# Swaps in a minibinder against a metal-sensitive transcriptional regulator

The target is a metal-sensitive transcriptional regulator from Bacillota.

Target sequence: MNQQGADHIEQVSGEIKDDLNKRLRRIEGQVRGLQRMIEEDRPCQEVVYQVAAVKAAVVQVAMTILSNQLASCLTEEVAKGGNPETAIKQFTDVFKKFY

Starting binder: SREERAEEKHRRGVSTIGKAFARVIKEARDEGDMKEALIAMDAAIGMFAHNSPELAARLAEKVEETDLDDEEEREKLIEEFIEILEEDQ

Predicted complex (target, then binder):
């Protein structure tokens, strides 16, 4: 059964919000770990490696947000008989700016 | 039946989106823009996770099996990814 409409969209958004908050809580813990490493005068290379892990986690949050928006956009575009390639290219162009 | 028609419409939509991703990935590869090709592949996995999780899992498994630092494996991955995306669902 295909569930279309506002209730379906709201349900998916709520689940996405919970996932994003869980990811953000993990990032919060990682940043606190960074603070401790700096206080302990850990080697620069170890600190920078951990910074890279935090950056990767933040990028994953952005990817989750953008992928959810893209999925909605492409589903509607296909339903209208439109061309999904343009939306895909616009998405990849935006995401390239995060790297 | 109504259910059968809805499932067919869903499969056609997934197939149409998959083929669009395949074309974008092919264009990026042909232009030598490996970064765009890999980003489009990652976007496809993320997008299908919402409405075609078996397809997303197939695509993700191929990436997991691949040493992305090895150019030959990377090129083979891109070809296999495109083939999967071009399948009718």
């Amino acid at each position: 059964m295909n569930q279309q409409g506002a209730d379906h969209i709201e349900q998916v958004s709520g689940e996405i919000k919970d996932d994003l908050n869980k990811r953000l809580r993990r990032i919060e813990g990682q940043v606190r770990g960074l603070q401790r490493m700096i206080e302990e005068d850990r080697p620069c290379q170890e600190v920078v490696y951990q910074v890279a892990a935090v950056k990767a986690a933040v990028v994953q949050v952005a990817m989750t947000i953008l992928s959810n928006q893209l999925a909605s956009c492409l589903t509607e575009e296909v339903a209208k008989g439109g061309n999904p390639e343009t939306a895909i290219k616009q998405f990849t162009d935006v995401f390239k700016k995060f790297y | 039946s109504r259910e059968e028609r809805a499932e067919e419409k869903h499969r056609r939509g997934v197939s149409t989106i998959g083929k669009a991703f395949a074309r974008v990935i092919k264009e990026a590869r042909d232009e030598g823009d490996m970064k765009e090709a890999l980003i489009a592949m990652d976007a496809a996995i993320g997008m299908f996770a919402h409405n075609s999780p078996e397809l997303a899992a197939r695509l993700a498994e191929k990436v997991e099996e691949t040493d992305l630092d090895d150019e030959e494996e990377r090129e083979k991955l891109i070809e296999e990814f495109i083939e999967i995306l071009e399948e009718d669902q």

All structures and binding effects described here are computed predictions, not measurements.

## 1. F21M/V24D/I39T

The binder's Phe21 rests on target Leu74 and Ile88, Val24 on Glu85, Ile88 and Lys89, and Ile39 on Thr92, Phe95, Lys96 and Tyr99. Is predicted binding lower or higher after F21M/V24D/I39T?

Far lower, with no reliable pose, so the start remains the running best. Polar groups probably suit these packing sites poorly, though no single swap can be blamed.

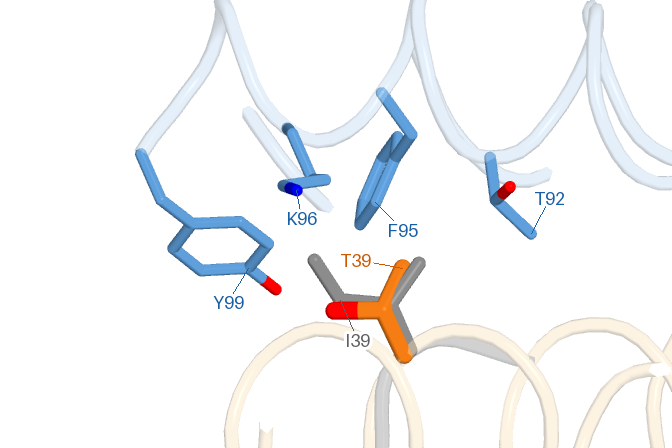
I39T overlaid on the earlier pose, with the old side chain gray, the new one orange, and target Thr92, Phe95, Lys96 and Tyr99 blue. In every panel, a dashed line is a polar contact in that particular model; the text follows the consensus of the predictions, so the two can differ.

## 2. D42V

Asp42, in binder helix 2, lies against target Met63. What does D42V do to predicted affinity?

It lowers it, and the mutant cannot be placed with confidence. Valine might seem a natural partner for methionine, so the contacts do not explain the loss.

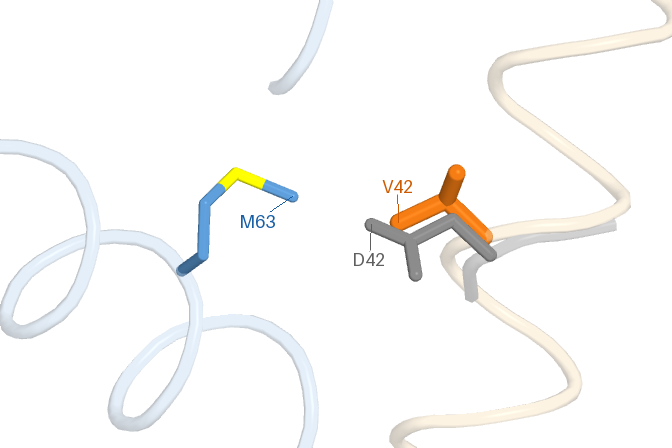
D42V beside target Met63.

## 3. G13S/A20L/I39Q

The binder's Gly13 grazes target Val78, Ala20 meets Pro84, and Ile39 touches Thr92, Phe95, Lys96 and Tyr99. Does G13S/A20L/I39Q leave affinity intact?

No, predicted affinity drops sharply, and no dependable pose emerges. As in mutant 1, position 39 turns polar, a plausible shared cause that neither mutant isolates.

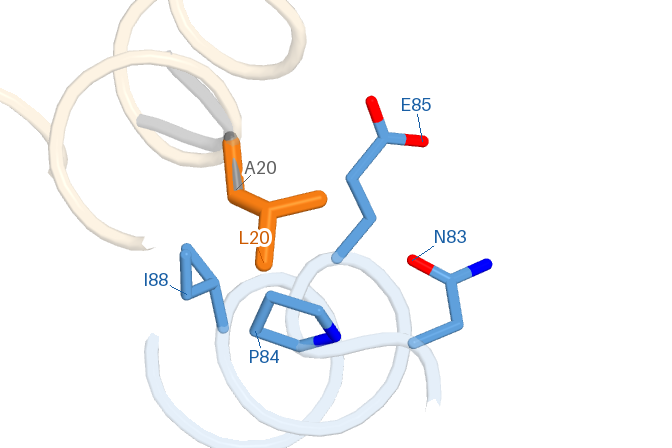
A20L overlaid on the earlier pose, near target Asn83, Pro84, Glu85 and Ile88.

## 4. V24F

Val24, in binder helix 1, contacts target Glu85, Ile88 and Lys89. How does V24F alter recognition of the target?

Predicted recognition is about the same, and the swap is not kept. The ring retains Ile88 and Lys89 but loses Glu85. Target Lys89 trades its salt bridge with binder Glu27 for one with Glu36, which may even things out.

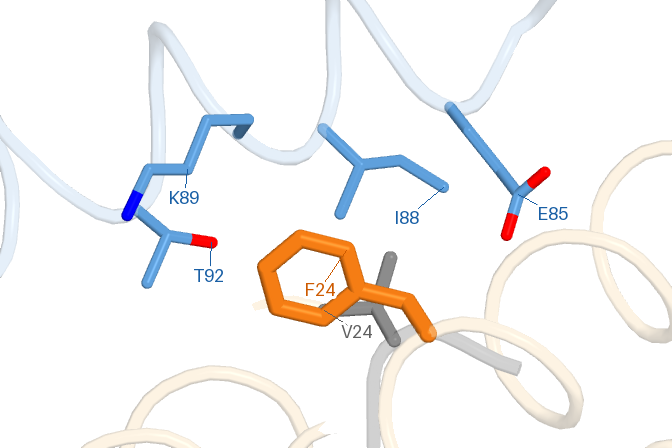
V24F among target Glu85, Ile88, Lys89 and Thr92.

## 5. N51I

Asn51, in binder helix 2, only brushes target Thr75. Does binding go down after N51I?

No, predicted binding goes up, making this the running best. Ile51 lightly touches target Ala71 and Thr75. Binder His50 gains target Ser67 and a hydrogen bond to the Asn68 backbone, Asp42 replaces Lys35 against target Tyr99, and Asp33 loses its salt bridge to target Lys96. The benefit may come from this resettling more than from direct packing.

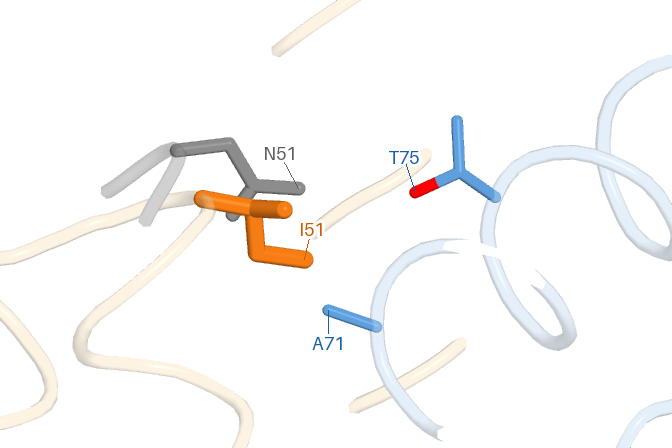
N51I near target Ala71 and Thr75.

## 6. V24L

In the running best, Val24 still meets target Glu85, Ile88 and Lys89. Is modelled binding lower or higher after V24L?

Lower. Leucine keeps Ile88 and Lys89, but binder Ala20 leaves target Pro84, and Glu27 loses its bridge to Lys89. Since the larger phenylalanine is tolerated, these uncompensated losses are a likelier cause than size alone.

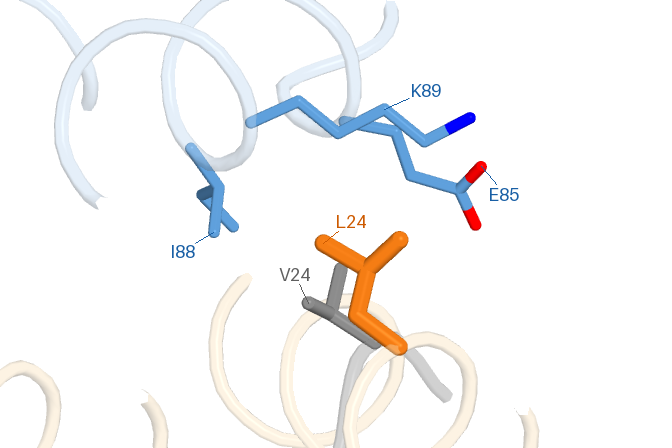
V24L beside target Glu85, Ile88 and Lys89.

## 7. I17V/R23K/A43V

The binder's Ile17 touches target Leu74 and Val78, Arg23 forms a salt bridge with Glu85, and Ala43 sits against Phe95. What does I17V/R23K/A43V do to affinity?

It is predicted to lower it. Lys23 and Val43 preserve their contacts, while Val17 keeps only Leu74. The shorter side chain's loss of Val78 is the most visible suspect among the three swaps.

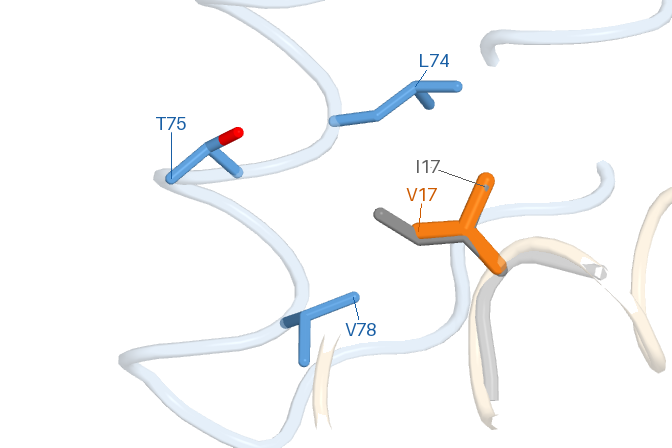
I17V near target Leu74, Thr75 and Val78.

## 8. E27H/H50Q

Binder Glu27 pairs with target Lys89, while His50 lies against target Ser67, Asn68 and Ala71 and hydrogen-bonds to the Asn68 backbone. Does E27H/H50Q leave affinity intact?

No, computed affinity falls steeply, with no trustworthy pose. Removing a negative charge and a packing ring together may loosen both helices.

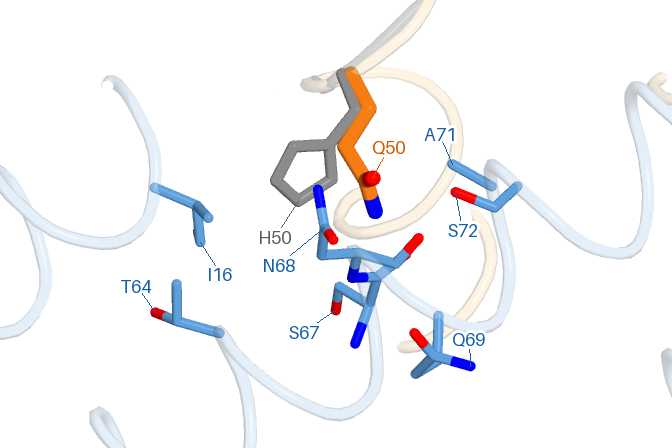
H50Q overlaid on the earlier pose, with target residues including Ser67, Asn68 and Ala71.

## 9. F21S/M47Q

The binder's Phe21 contacts target Leu74 and Ile88, and Met47 covers Leu70, Ala71 and Leu74. How does F21S/M47Q alter recognition?

Predicted recognition worsens greatly. Ser21 scarcely reaches Ile88, Gln47 keeps only the leucines, and binder His50 loses its hydrogen bond. Two polar side chains probably make a poor match for this hydrophobic patch.

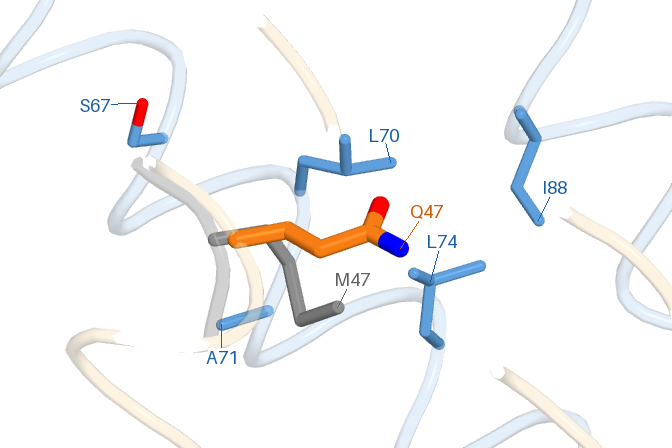
M47Q among target Ser67, Leu70, Ala71, Leu74 and Ile88.

## 10. A40V/M47A

In binder helix 2, Ala40 skims target Thr92, and Met47 meets Leu70, Ala71 and Leu74. Does binding go down after A40V/M47A?

No, modelled binding rises, and both swaps join the running best. Val40 now packs against Thr92, and Ala47 keeps Leu70 and Ala71. Binder Ile51 settles onto Ala71, although His50 loses its hydrogen bond. Adding nonpolar bulk at one site and trimming it at another may seat the helix better.

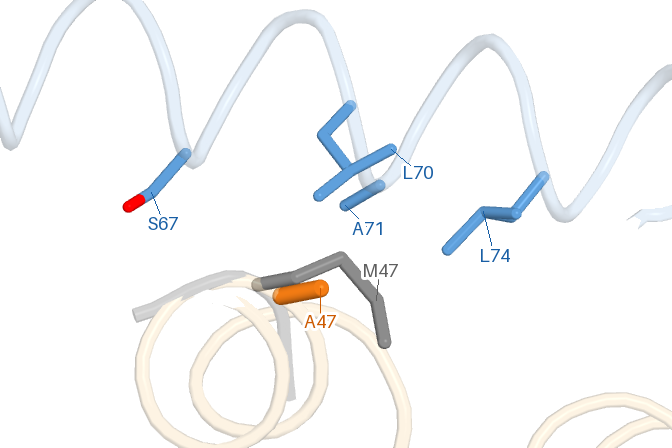
M47A near target Ser67, Leu70, Ala71 and Leu74.

## 11. F21Y

Phe21, in binder helix 1, spans target Leu74 and Ile88. Is predicted binding lower or higher after F21Y?

Lower. Tyr21 holds only Ile88, though binder Ile51 picks up Leu74. The added hydroxyl is probably costly to bury among hydrocarbon side chains.

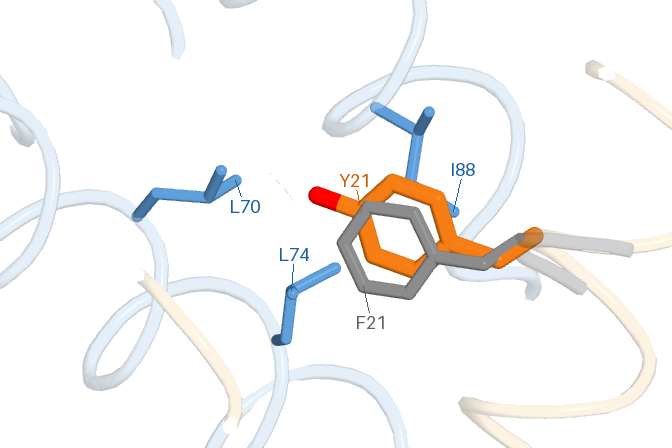
F21Y beside target Leu70, Leu74 and Ile88.

## 12. E36F

Glu36, in binder helix 2, forms a salt bridge with target Lys96. What does E36F do to computed affinity?

It lowers it. Phe36 lies against Thr92 and Lys96, while binder Thr16 and Asp42 lose their packing with target Val78 and Tyr99, respectively. The ring apparently cannot repay the lost charge pair and contacts.

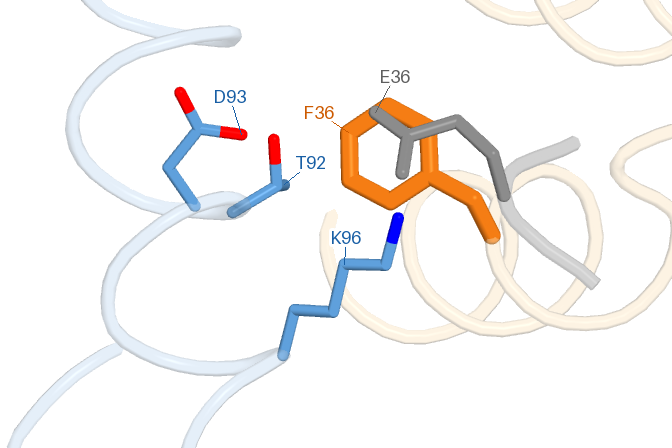
E36F near target Thr92, Asp93 and Lys96.

## 13. G13M

Gly13, in binder helix 1, hardly reaches target Val78. Does G13M leave affinity intact?

Yes, predicted affinity is essentially unchanged, and the running best keeps glycine. Met13 contacts target Thr75 and Val78, but the cost of ordering its flexible side chain may cancel the gain.

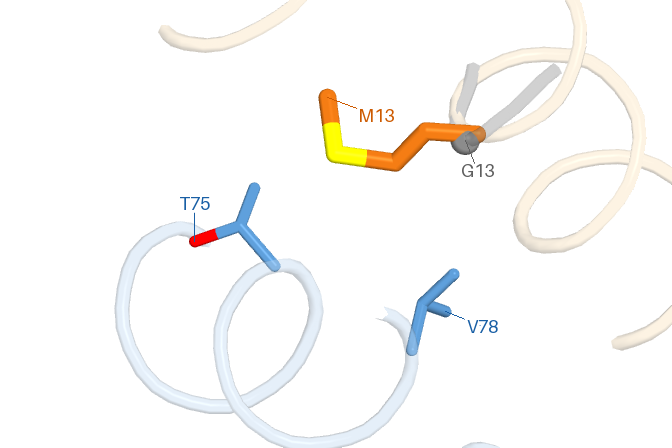
G13M beside target Thr75 and Val78.

## 14. G13I/A20Y/H50Y

The binder's Gly13 grazes target Val78, Ala20 meets Pro84, and His50 touches Ser67, Asn68 and Ala71. How does G13I/A20Y/H50Y alter recognition?

Predicted recognition improves, and all three swaps enter the running best. Ile13 covers target Thr75, Val78 and Ala79, Tyr20 adds Asn83, and Tyr50 adds Ile16. Binder Arg23 loses its packing against target Glu85 but keeps the salt bridge. Broader coverage probably helps, though each swap's share is unknown.

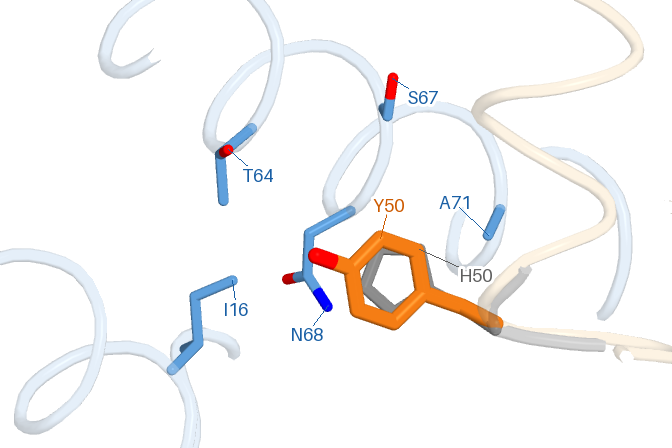
H50Y among target Ile16, Thr64, Ser67, Asn68 and Ala71.

## 15. Y20F

Binder Tyr20 rests on target Asn83 and Pro84, where a loop enters a helix. Does binding go down after Y20F?

Yes, predicted binding falls a long way, leaving no convincing pose. A large ring at this polar edge may need its hydroxyl, but Tyr20 shows no hydrogen bond to the target that would explain so big an effect.

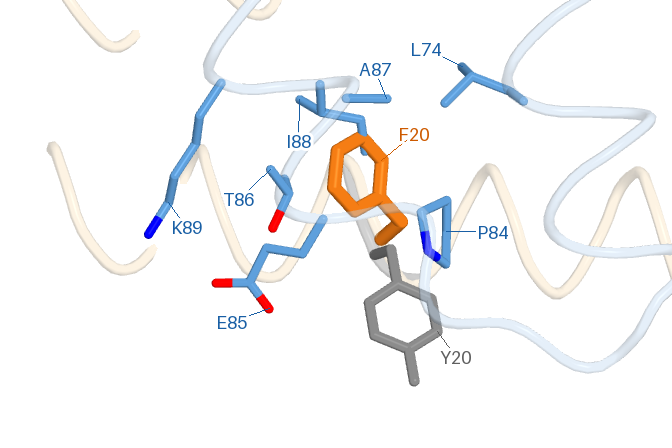
Y20F overlaid on the earlier pose, with target residues including Pro84, Glu85 and Ile88.

## 16. Y20R/F21N/A43I

The binder's Tyr20 contacts target Asn83 and Pro84, Phe21 meets Leu74 and Ile88, and Ala43 touches Phe95. Is predicted binding lower or higher after Y20R/F21N/A43I?

Lower. Arg20 gives up Asn83 but forms a salt bridge with target Glu85, and Ile43 adds target Leu70 and Thr92. However, Asn21 loses Leu74, and binder Ile13 loses target Ala79. Removing the Phe21 ring may outweigh the gains, though it is not tested alone here.

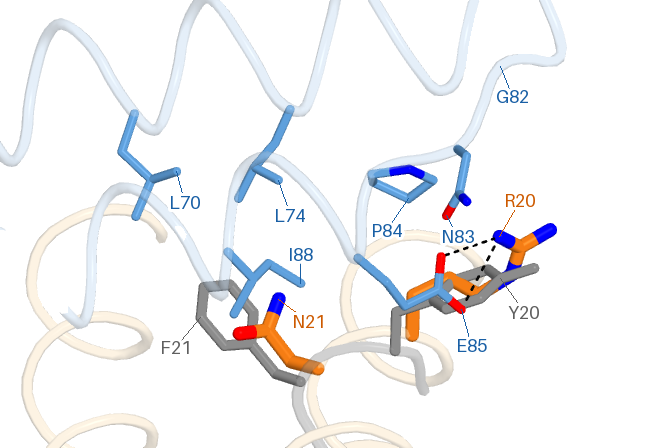
Y20R/F21N with target residues including Leu74, Asn83, Pro84, Glu85 and Ile88.

## What the predictions favor

The overall best is mutant 14, which carries G13I/A20Y/A40V/M47A/H50Y/N51I. Its interface is confidently modelled, and it is predicted to bind far better than the start.

Final binder: SREERAEEKHRRIVSTIGKYFARVIKEARDEGDMKEALIVMDAAIGAFAYISPELAARLAEKVEETDLDDEEEREKLIEEFIEILEEDQ

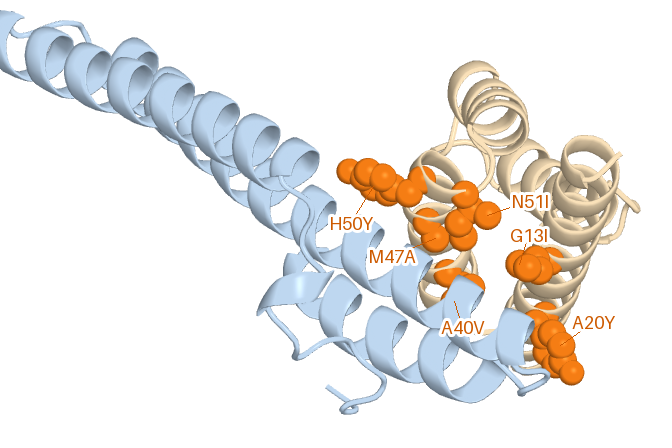
The final complex, with the target pale blue, the binder pale orange and side chains that differ from the start as orange spheres.

The predictions favor two helices with a hydrophobic center and charge pairs alongside. On binder helix 1, that means Phe21 against target Leu74 and Ile88, isoleucines at 13 and 17 around target Val78, and valine at 24, where phenylalanine is also tolerated. On helix 2, Ile39 and Val40 cover target Thr92, small alanines fit at 43 and 47, and Ile51 meets target Ala71.

At the edges, the best binder places tyrosines at 20 and 50 and hydrogen-bonds Asp42 to target Tyr99. Its Arg23, Glu27 and Glu36 pair with target Glu85, Lys89 and Lys96, respectively.

Single swaps argue against removing the hydroxyl at 20, adding one at 21, or using leucine at 24, phenylalanine at 36 or valine at 42. Combined swaps warn, less firmly, against shortening Ile17 or putting polar side chains at 39 and 47.